Mutating a minibinder against a DUF4376 domain-containing protein

The target, a DUF4376 domain-containing protein from Bacillaceae, had this sequence: MQKIVTFNKDNEVASVIENVISVTPYLEYVEYVSEDGIGKLEGFENGYIIVDQSIDPSTIPYEEVIEFAKQLKIKELSEECNAKILEGFEYNGDYFDFDYKDQTNFYQQLALLLVDPTIEEVSWKTRNNGIKTFTRDEFIAICKAAEAHKKSKMTKYWFLRDQIINTQYDSISELKSIHFE

The starting design was a 94-residue minibinder: GDDDDERDERIRKVLRLLYELENFYNYFEESHEEDYEDFYEFLKSIFHSFGFDFDDEDDFLDELDFDFDDDAIMFIQALSSYVFDLILDLLESN

The two are predicted to dock like this:
Amino acid sequence: MQKIVTFNKDNEVASVIENVISVTPYLEYVEYVSEDGIGKLEGFENGYIIVDQSIDPSTIPYEEVIEFAKQLKIKELSEECNAKILEGFEYNGDYFDFDYKDQTNFYQQLALLLVDPTIEEVSWKTRNNGIKTFTRDEFIAICKAAEAHKKSKMTKYWFLRDQIINTQYDSISELKSIHFE
Amino acid sequence: GDDDDERDERIRKVLRLLYELENFYNYFEESHEEDYEDFYEFLKSIFHSFGFDFDDEDDFLDELDFDFDDDAIMFIQALSSYVFDLILDLLESN
Repeated sequence: MQKIVTFNKDNEVASVIENVISVTPYLEYVEYVSEDGIGKLEGFENGYIIVDQSIDPSTIPYEEVIEFAKQLKIKELSEECNAKILEGFEYNGDYFDFDYKDQTNFYQQLALLLVDPTIEEVSWKTRNNGIKTFTRDEFIAICKAAEAHKKSKMTKYWFLRDQIINTQYDSISELKSIHFE
Repeated sequence: GDDDDERDERIRKVLRLLYELENFYNYFEESHEEDYEDFYEFLKSIFHSFGFDFDDEDDFLDELDFDFDDDAIMFIQALSSYVFDLILDLLESN
């Protein structure tokens, strides 16, 4: 079992939730199941941490609370990055769906072009212009644009992740101010 | 010729990788909890499909430019980006 320990504006223990069975942690709130039932904590002044039930909360260095908040922020940014990738992309006036199944379909069509050089055209659904027929070279260019879209978002995520890991923060508010876009 | 055989082998590796990506996609959508044993076995399957020795997974993750400790979501995106690059490179080669 675990404890959820919250902190006040002076970086001191404010509250403790005991006998926690499971947690779903976010930077702004935490949902949990304890022996007493299901709960949610929010409105922390200076964050929280989840520790083993045996840990005395008064022994927890506040630096560990900051490090835990960094992990939560990095996860938040990875989810935002993924959401932006999945929103789709635009190329030459056409908008393309790009969820996980769409990405797999792109891979499979591109691989089909690889194994069968006689394919000269590809029909593909666009979000805004219906189904269009693209030449082999146009479809390859669309796939390159898809890859550039994804790499642009991932590069932004990795930059922010590295910035967070290598920065010493004085407060949780500083972390909350970091946005993916 | 020998160049054709090498290209055919790369194409077969790509096709196997696409099969494993589809399996990973299905695992990711069906798994609502991070069962690390199931996820780890799926990764072993992917590494095996690329011909990597699974005992050296750090070499494979370095090739993806990915710190696996971080999360499965970013791993999916890194792996799919690697596959895109591999296919595009093969299409641009003779």

The target site was mostly helical, spanning Ser78 to Ile85, Tyr100 to Val115 and Ile140 to Tyr157. The binder's first helix lay against target Tyr100, Tyr107 and Leu114, while its third ran from Ser78 past Glu147 and Lys150 to a greasy patch around Leu110. All structures and effects described here are model predictions, untested by experiment.

Each variant was compared with the parent sequence, the best design up to that point. Mutated residues always belong to the binder, and their contact partners to the target.

The first mutation was Val14 to Ile, at a first-helix position with no steady target contact. Predicted binding was about the same, so the parent stayed. The longer side chain also found no partner.

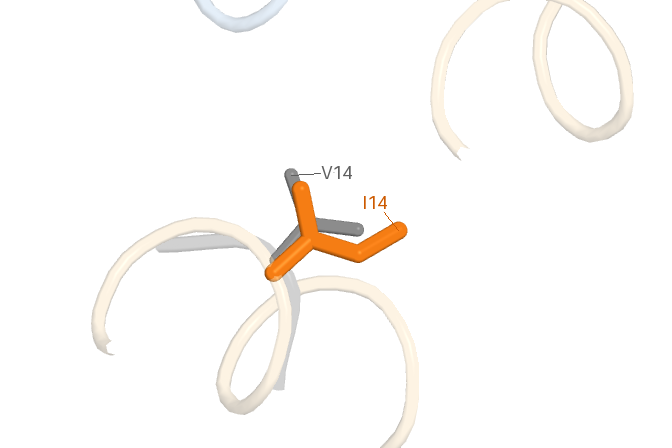
Val14 to Ile, with the old side chain gray and the new one orange; target residues, blue in the close-ups, are too distant to appear here. Each close-up shows one of several predicted models, with close polar atoms joined by dashes; the text goes by what most predictions agree on, which may be fewer bonds.

Gln77 to Lys was paired with Ile87 to Ala. Gln77 had hydrogen-bonded to target Asn82 and Lys150 and rested against Ile85 and Met154, while Ile87 touched Leu110 and Ala111. The variant was predicted to bind worse and was dropped. It had no reliable pose to inspect, but lysine could have been repelled by target Lys150, and alanine would offer less hydrophobic surface.

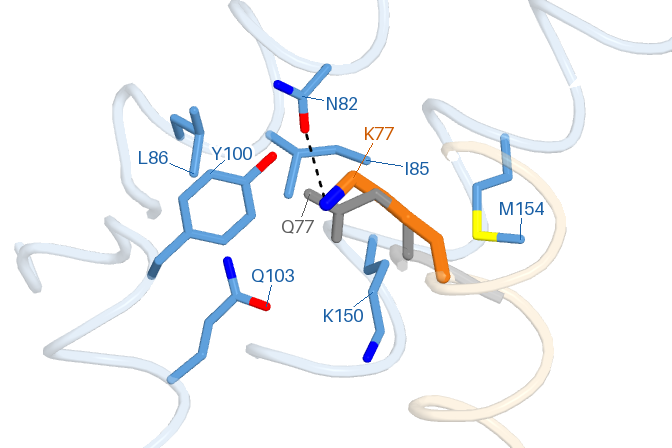
Gln77 to Lys, with target Asn82, Ile85, Lys150 and Met154.

Next came Tyr25 to Ala with Leu91 to Lys. Tyr25 had leaned on target Tyr100, and Leu91 on Leu110, Leu113, Leu114 and Ile140. This pair came out behind in the prediction and was discarded. The model could not place the binder with confidence. Removing an aromatic contact, putting a charge in a greasy patch, or both may have been responsible.

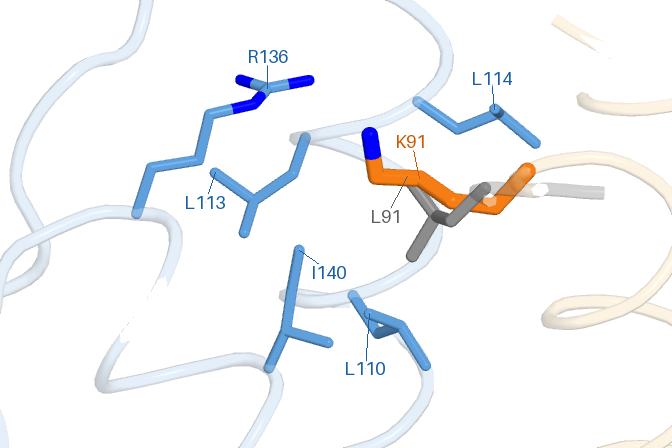
Leu91 to Lys, beside target Leu110, Leu113, Leu114 and Ile140.

Ser49 to Gly altered a second-helix residue with no lasting hold on the target. The modelled interaction held level, and the mutation was not kept. Glycine made no contact either, though binder Asp69 gained a salt bridge to target Arg161.

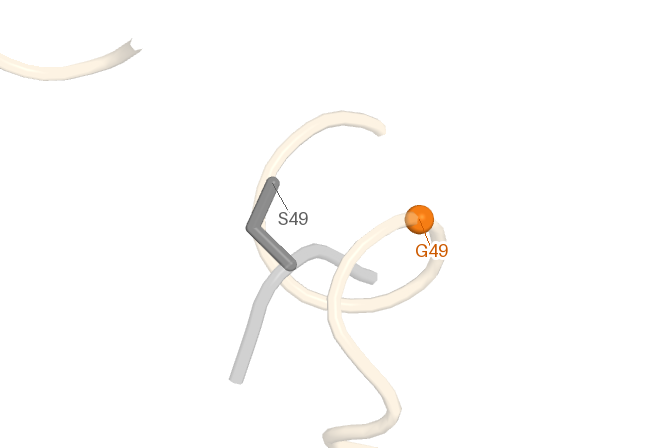
Ser49 to Gly, with the old binder laid onto the new pose and no target residue near enough to draw.

Leu15 to Phe was combined with Leu91 to Ile. Leu15 had only grazed target Ala111 and Val115, whereas Leu91 sat in the patch around Leu110. The variant was predicted to bind better and became the parent sequence. Phe15 settled against Ala111 and Val115, and Ile91 retained just Leu110 and Leu114. Elsewhere, binder Asp71 gained a salt bridge to Lys75, and binder Ile11 left Leu114. A better hydrophobic fit was plausible, but neither mutation was tested alone.

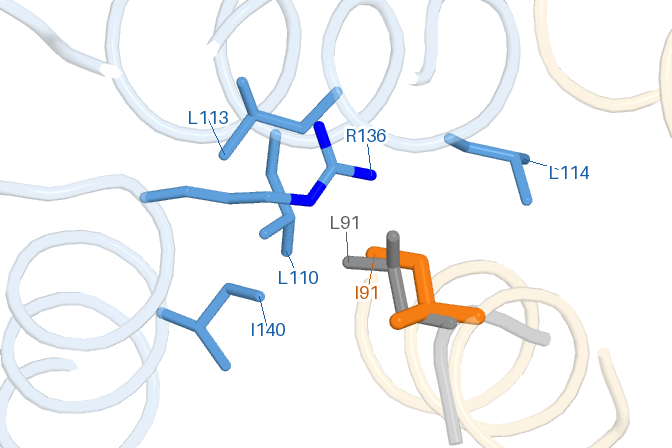
Leu91 to Ile, with target Leu110, Leu113, Leu114 and Ile140.

Tyr25 to Phe removed the hydroxyl from the ring touching target Tyr100. The prediction hardly moved, and tyrosine stayed. Phenylalanine kept the contact, suggesting that the ring was enough to make it.

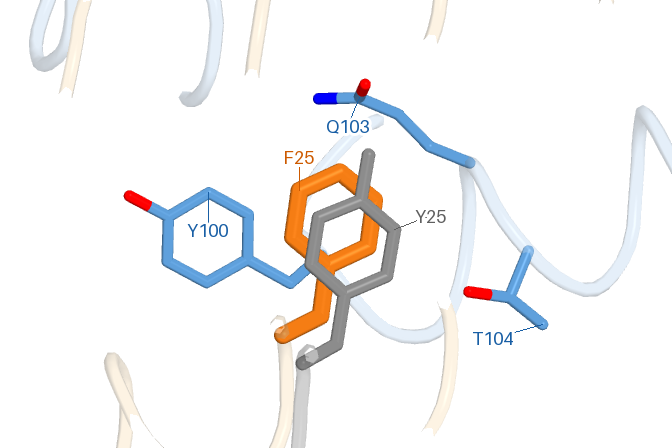
Tyr25 to Phe, near target Tyr100, Gln103 and Thr104.

Asn94 to Gln lengthened the binder's last residue, which had no stable partner. Predicted binding was unchanged, as was the parent. Glutamine reached the backbone of target Leu114, but a hydrogen bond from a presumably mobile chain end may be worth little.

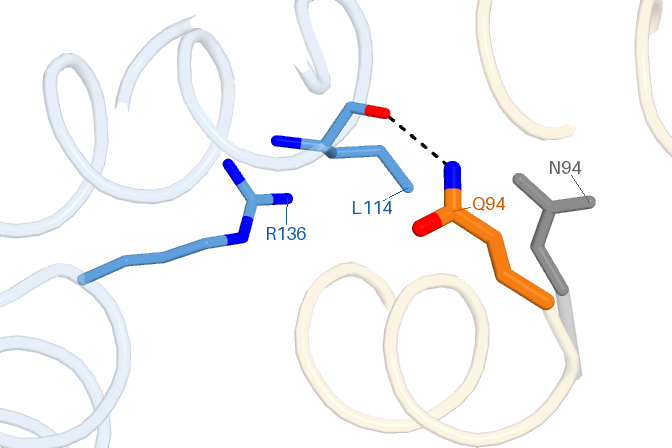
Asn94 to Gln, near target Leu114 and Arg136.

Glu29 to Ala came with Ser81 to Leu. Glu29 had lain against target Tyr100, and Ser81 had hydrogen-bonded to Glu147. The variant drew level in the prediction and was set aside. Leu81 contacted Glu147, Lys150, Lys151 and Met154, but Ala29 and binder Phe28 no longer held Tyr100, and binder Asp85 lost its salt bridge to Lys151. Gains and losses may have cancelled.

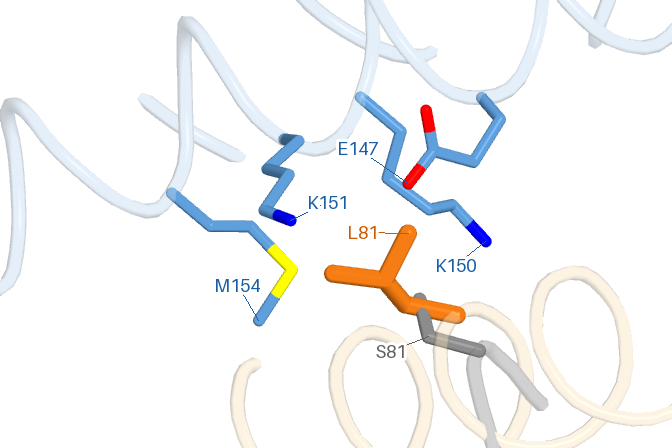
Ser81 to Leu, among target Glu147, Lys150, Lys151 and Met154.

Asp38 to Leu removed a second-helix charge that had no regular target contact. The modelled interaction was much as before, so aspartate remained. Leucine likewise found nothing to engage.

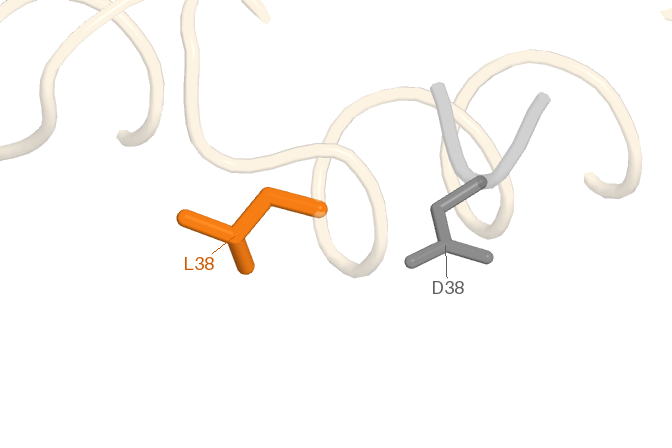
Asp38 to Leu, with the old binder laid onto the new pose and no target residue within drawing range.

Phe15 to Leu reversed an earlier mutation, alongside Phe68 to Val. Phe15 had covered target Ala111 and Val115, while Phe68 lacked a steady partner. Predicted binding was similar, and the parent was retained. Leu15 again only brushed those residues, Val68 stayed clear, and binder Ile11 returned to Leu114. The large ring at position 15 thus seemed dispensable in this combination.

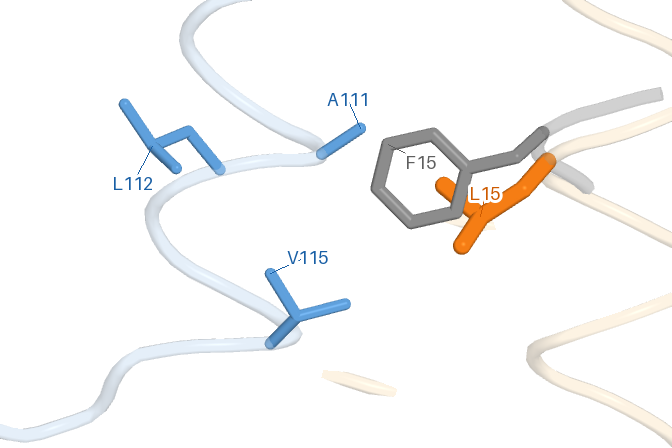
Phe15 to Leu, facing target Ala111, Leu112 and Val115.

Glu22 to Lys and Glu92 to Phe replaced two acids. Glu22 had touched target Thr104 and hydrogen-bonded to Gln108, and Glu92 had formed a salt bridge with Lys144. The variant tied in the prediction and went no further. Lys22 kept only Thr104, while Phe92 lay against Ile140 and Lys144, perhaps offsetting the lost polar bonds.

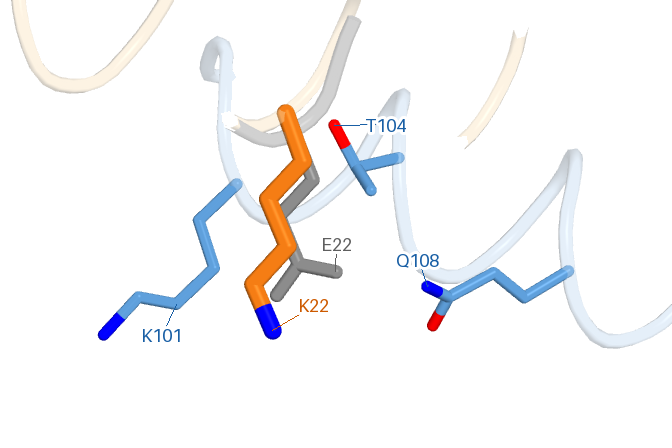
Glu22 to Lys, near target Lys101, Thr104 and Gln108.

Asp85 to Gln neutralized the salt-bridge partner of target Lys151. The modelled interaction got neither stronger nor weaker, and the parent stood. Glutamine made no steady contact, so the bridge probably contributed little, as is common where water competes for charges.

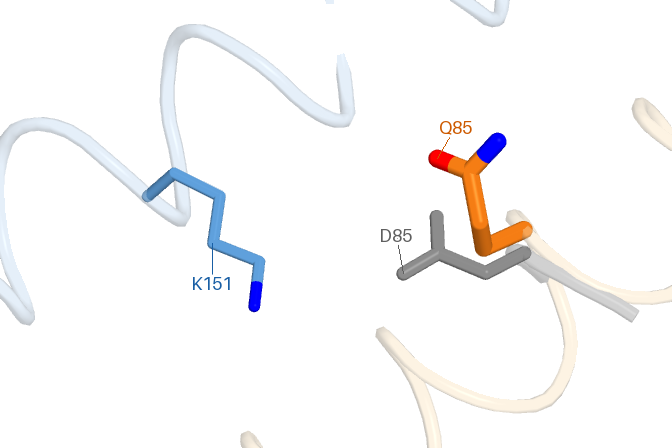
Asp85 to Gln, opposite target Lys151.

Asp69 to Glu extended a loop residue that had skimmed target Arg161. Predicted binding stayed about level, and the mutation was left out. Glu69 had no consistent partner and binder Asp71 lost its bridge to Lys75, suggesting that neither contact mattered much.

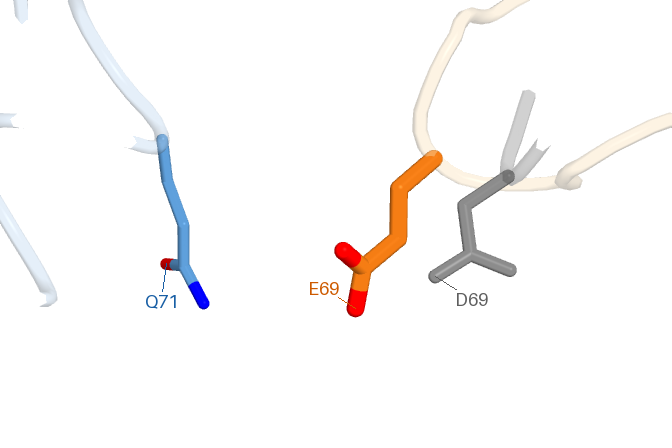
Asp69 to Glu, with target Gln71.

Glu33 to Asp accompanied Ile87 to Met. Glu33 had been in faint contact with target Lys75, and Ile87 had rested on Leu110 and Ala111. The prediction showed no clear difference, and neither was adopted. Asp33 lost touch, while Met87 kept both partners and added Tyr107. This surface apparently accepted either hydrophobic shape.

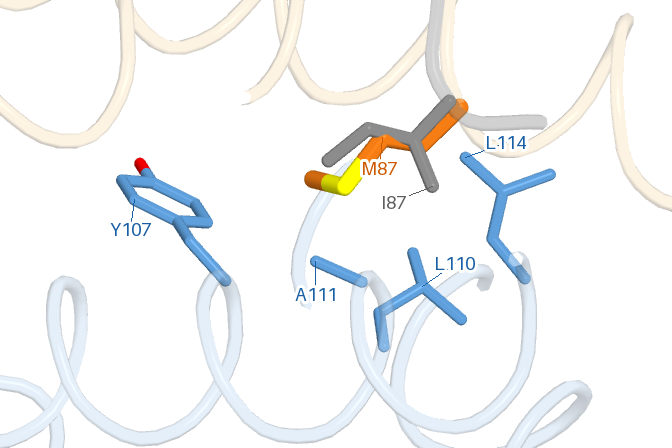
Ile87 to Met, against target Tyr107, Leu110, Ala111 and Leu114.

Ser81 to Glu was tried with Ile91 to Phe. Ser81 had bonded to target Glu147, and Ile91 had contacted Leu110 and Leu114. The modelled interaction got weaker, so the parent was kept. Glu81 placed a negative charge beside Glu147, and binder Asp85 lost its bridge to Lys151. Phe91 reached Leu113 and Ile140 as well, as leucine once had. Repulsion was the likelier cause, since uncharged Leu81 had been tolerated, but crowding by Phe91 could not be excluded.

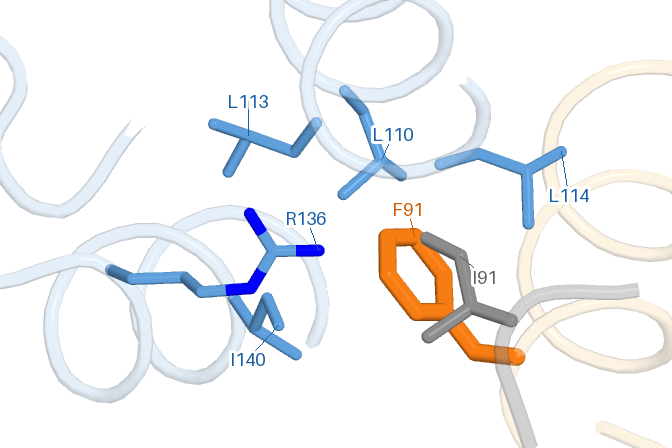
Ile91 to Phe, with target Leu110, Leu113, Leu114 and Ile140.

Glu22 to Val was joined by Phe84 to Tyr. Glu22 had engaged target Thr104 and Gln108, and Phe84 had nestled among Tyr107, Leu110, Cys143 and Glu147. The variant came out ahead in the prediction and became the parent. Tyr84 kept those contacts and hydrogen-bonded to the backbone of Cys143 and Lys144, whereas Val22 only grazed Thr104. Binder Tyr25 also reached Gln103, and the backbone of binder Asp35 bonded to Lys101. The added hydroxyl may have anchored the ring, though its effect was not separated from that of Val22.

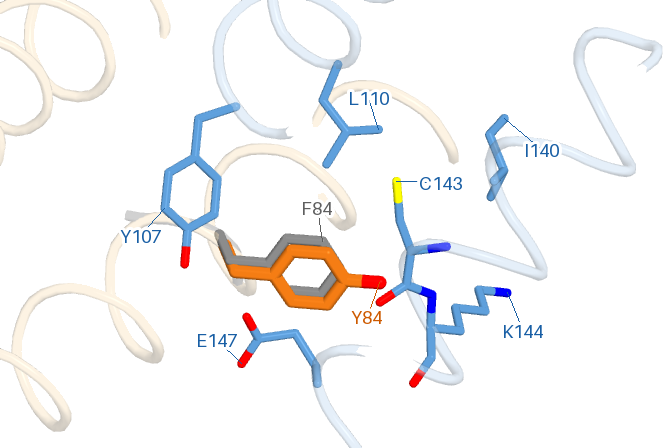
Phe84 to Tyr, among target Tyr107, Leu110, Cys143, Lys144 and Glu147.

Tyr25 to Phe was then applied to this parent, where the tyrosine touched target Tyr100 and Gln103 and hydrogen-bonded to Gln103. The variant was predicted to bind better and was carried forward. Phe25 kept both partners without the hydrogen bond. Binder Tyr36 gained a bond to the backbone of Lys101, and the backbone of binder Ser80 bonded to Tyr107. The binder may have reseated slightly, but the contacts did not fully explain why a previously neutral mutation now helped.

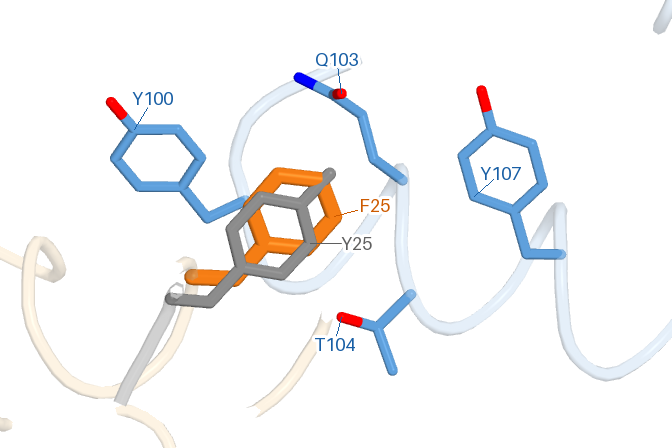
Tyr25 to Phe, with target Tyr100, Gln103, Thr104 and Tyr107.

That variant was the best overall, with a confidently modelled interface and far better predicted binding than the start. It carried Phe15, Val22, Phe25, Tyr84 and Ile91: GDDDDERDERIRKVFRLLYELVNFFNYFEESHEEDYEDFYEFLKSIFHSFGFDFDDEDDFLDELDFDFDDDAIMFIQALSSYVYDLILDLIESN

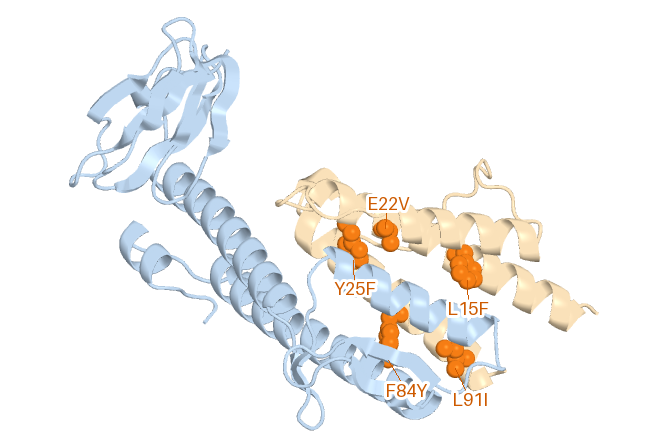
The final complex, with the target pale blue, the binder pale orange and side chains that differ from the start as orange spheres.

Against this target, the predictions favor a hydrophobic face with a few well-placed polar groups. Binder positions 87 and 91 suit aliphatic side chains against target Leu110 and Leu114, with Phe or Leu at 15 facing Ala111 and Val115. Position 84 suits an aromatic ring between target Tyr107 and Cys143, with Tyr in the best design. Position 25 favors a ring against target Tyr100, preferably Phe once Val22 and Tyr84 are present. Gln77 suits the polar pair of target Asn82 and Lys150, and position 81 is best left uncharged beside target Glu147.

The mutations to avoid, each seen only in a pair, are Lys at 77 or 91, Ala at 25 or 87, and Glu81 with Phe91. Adjusting peripheral salt bridges or side chains away from the interface offered little predicted benefit.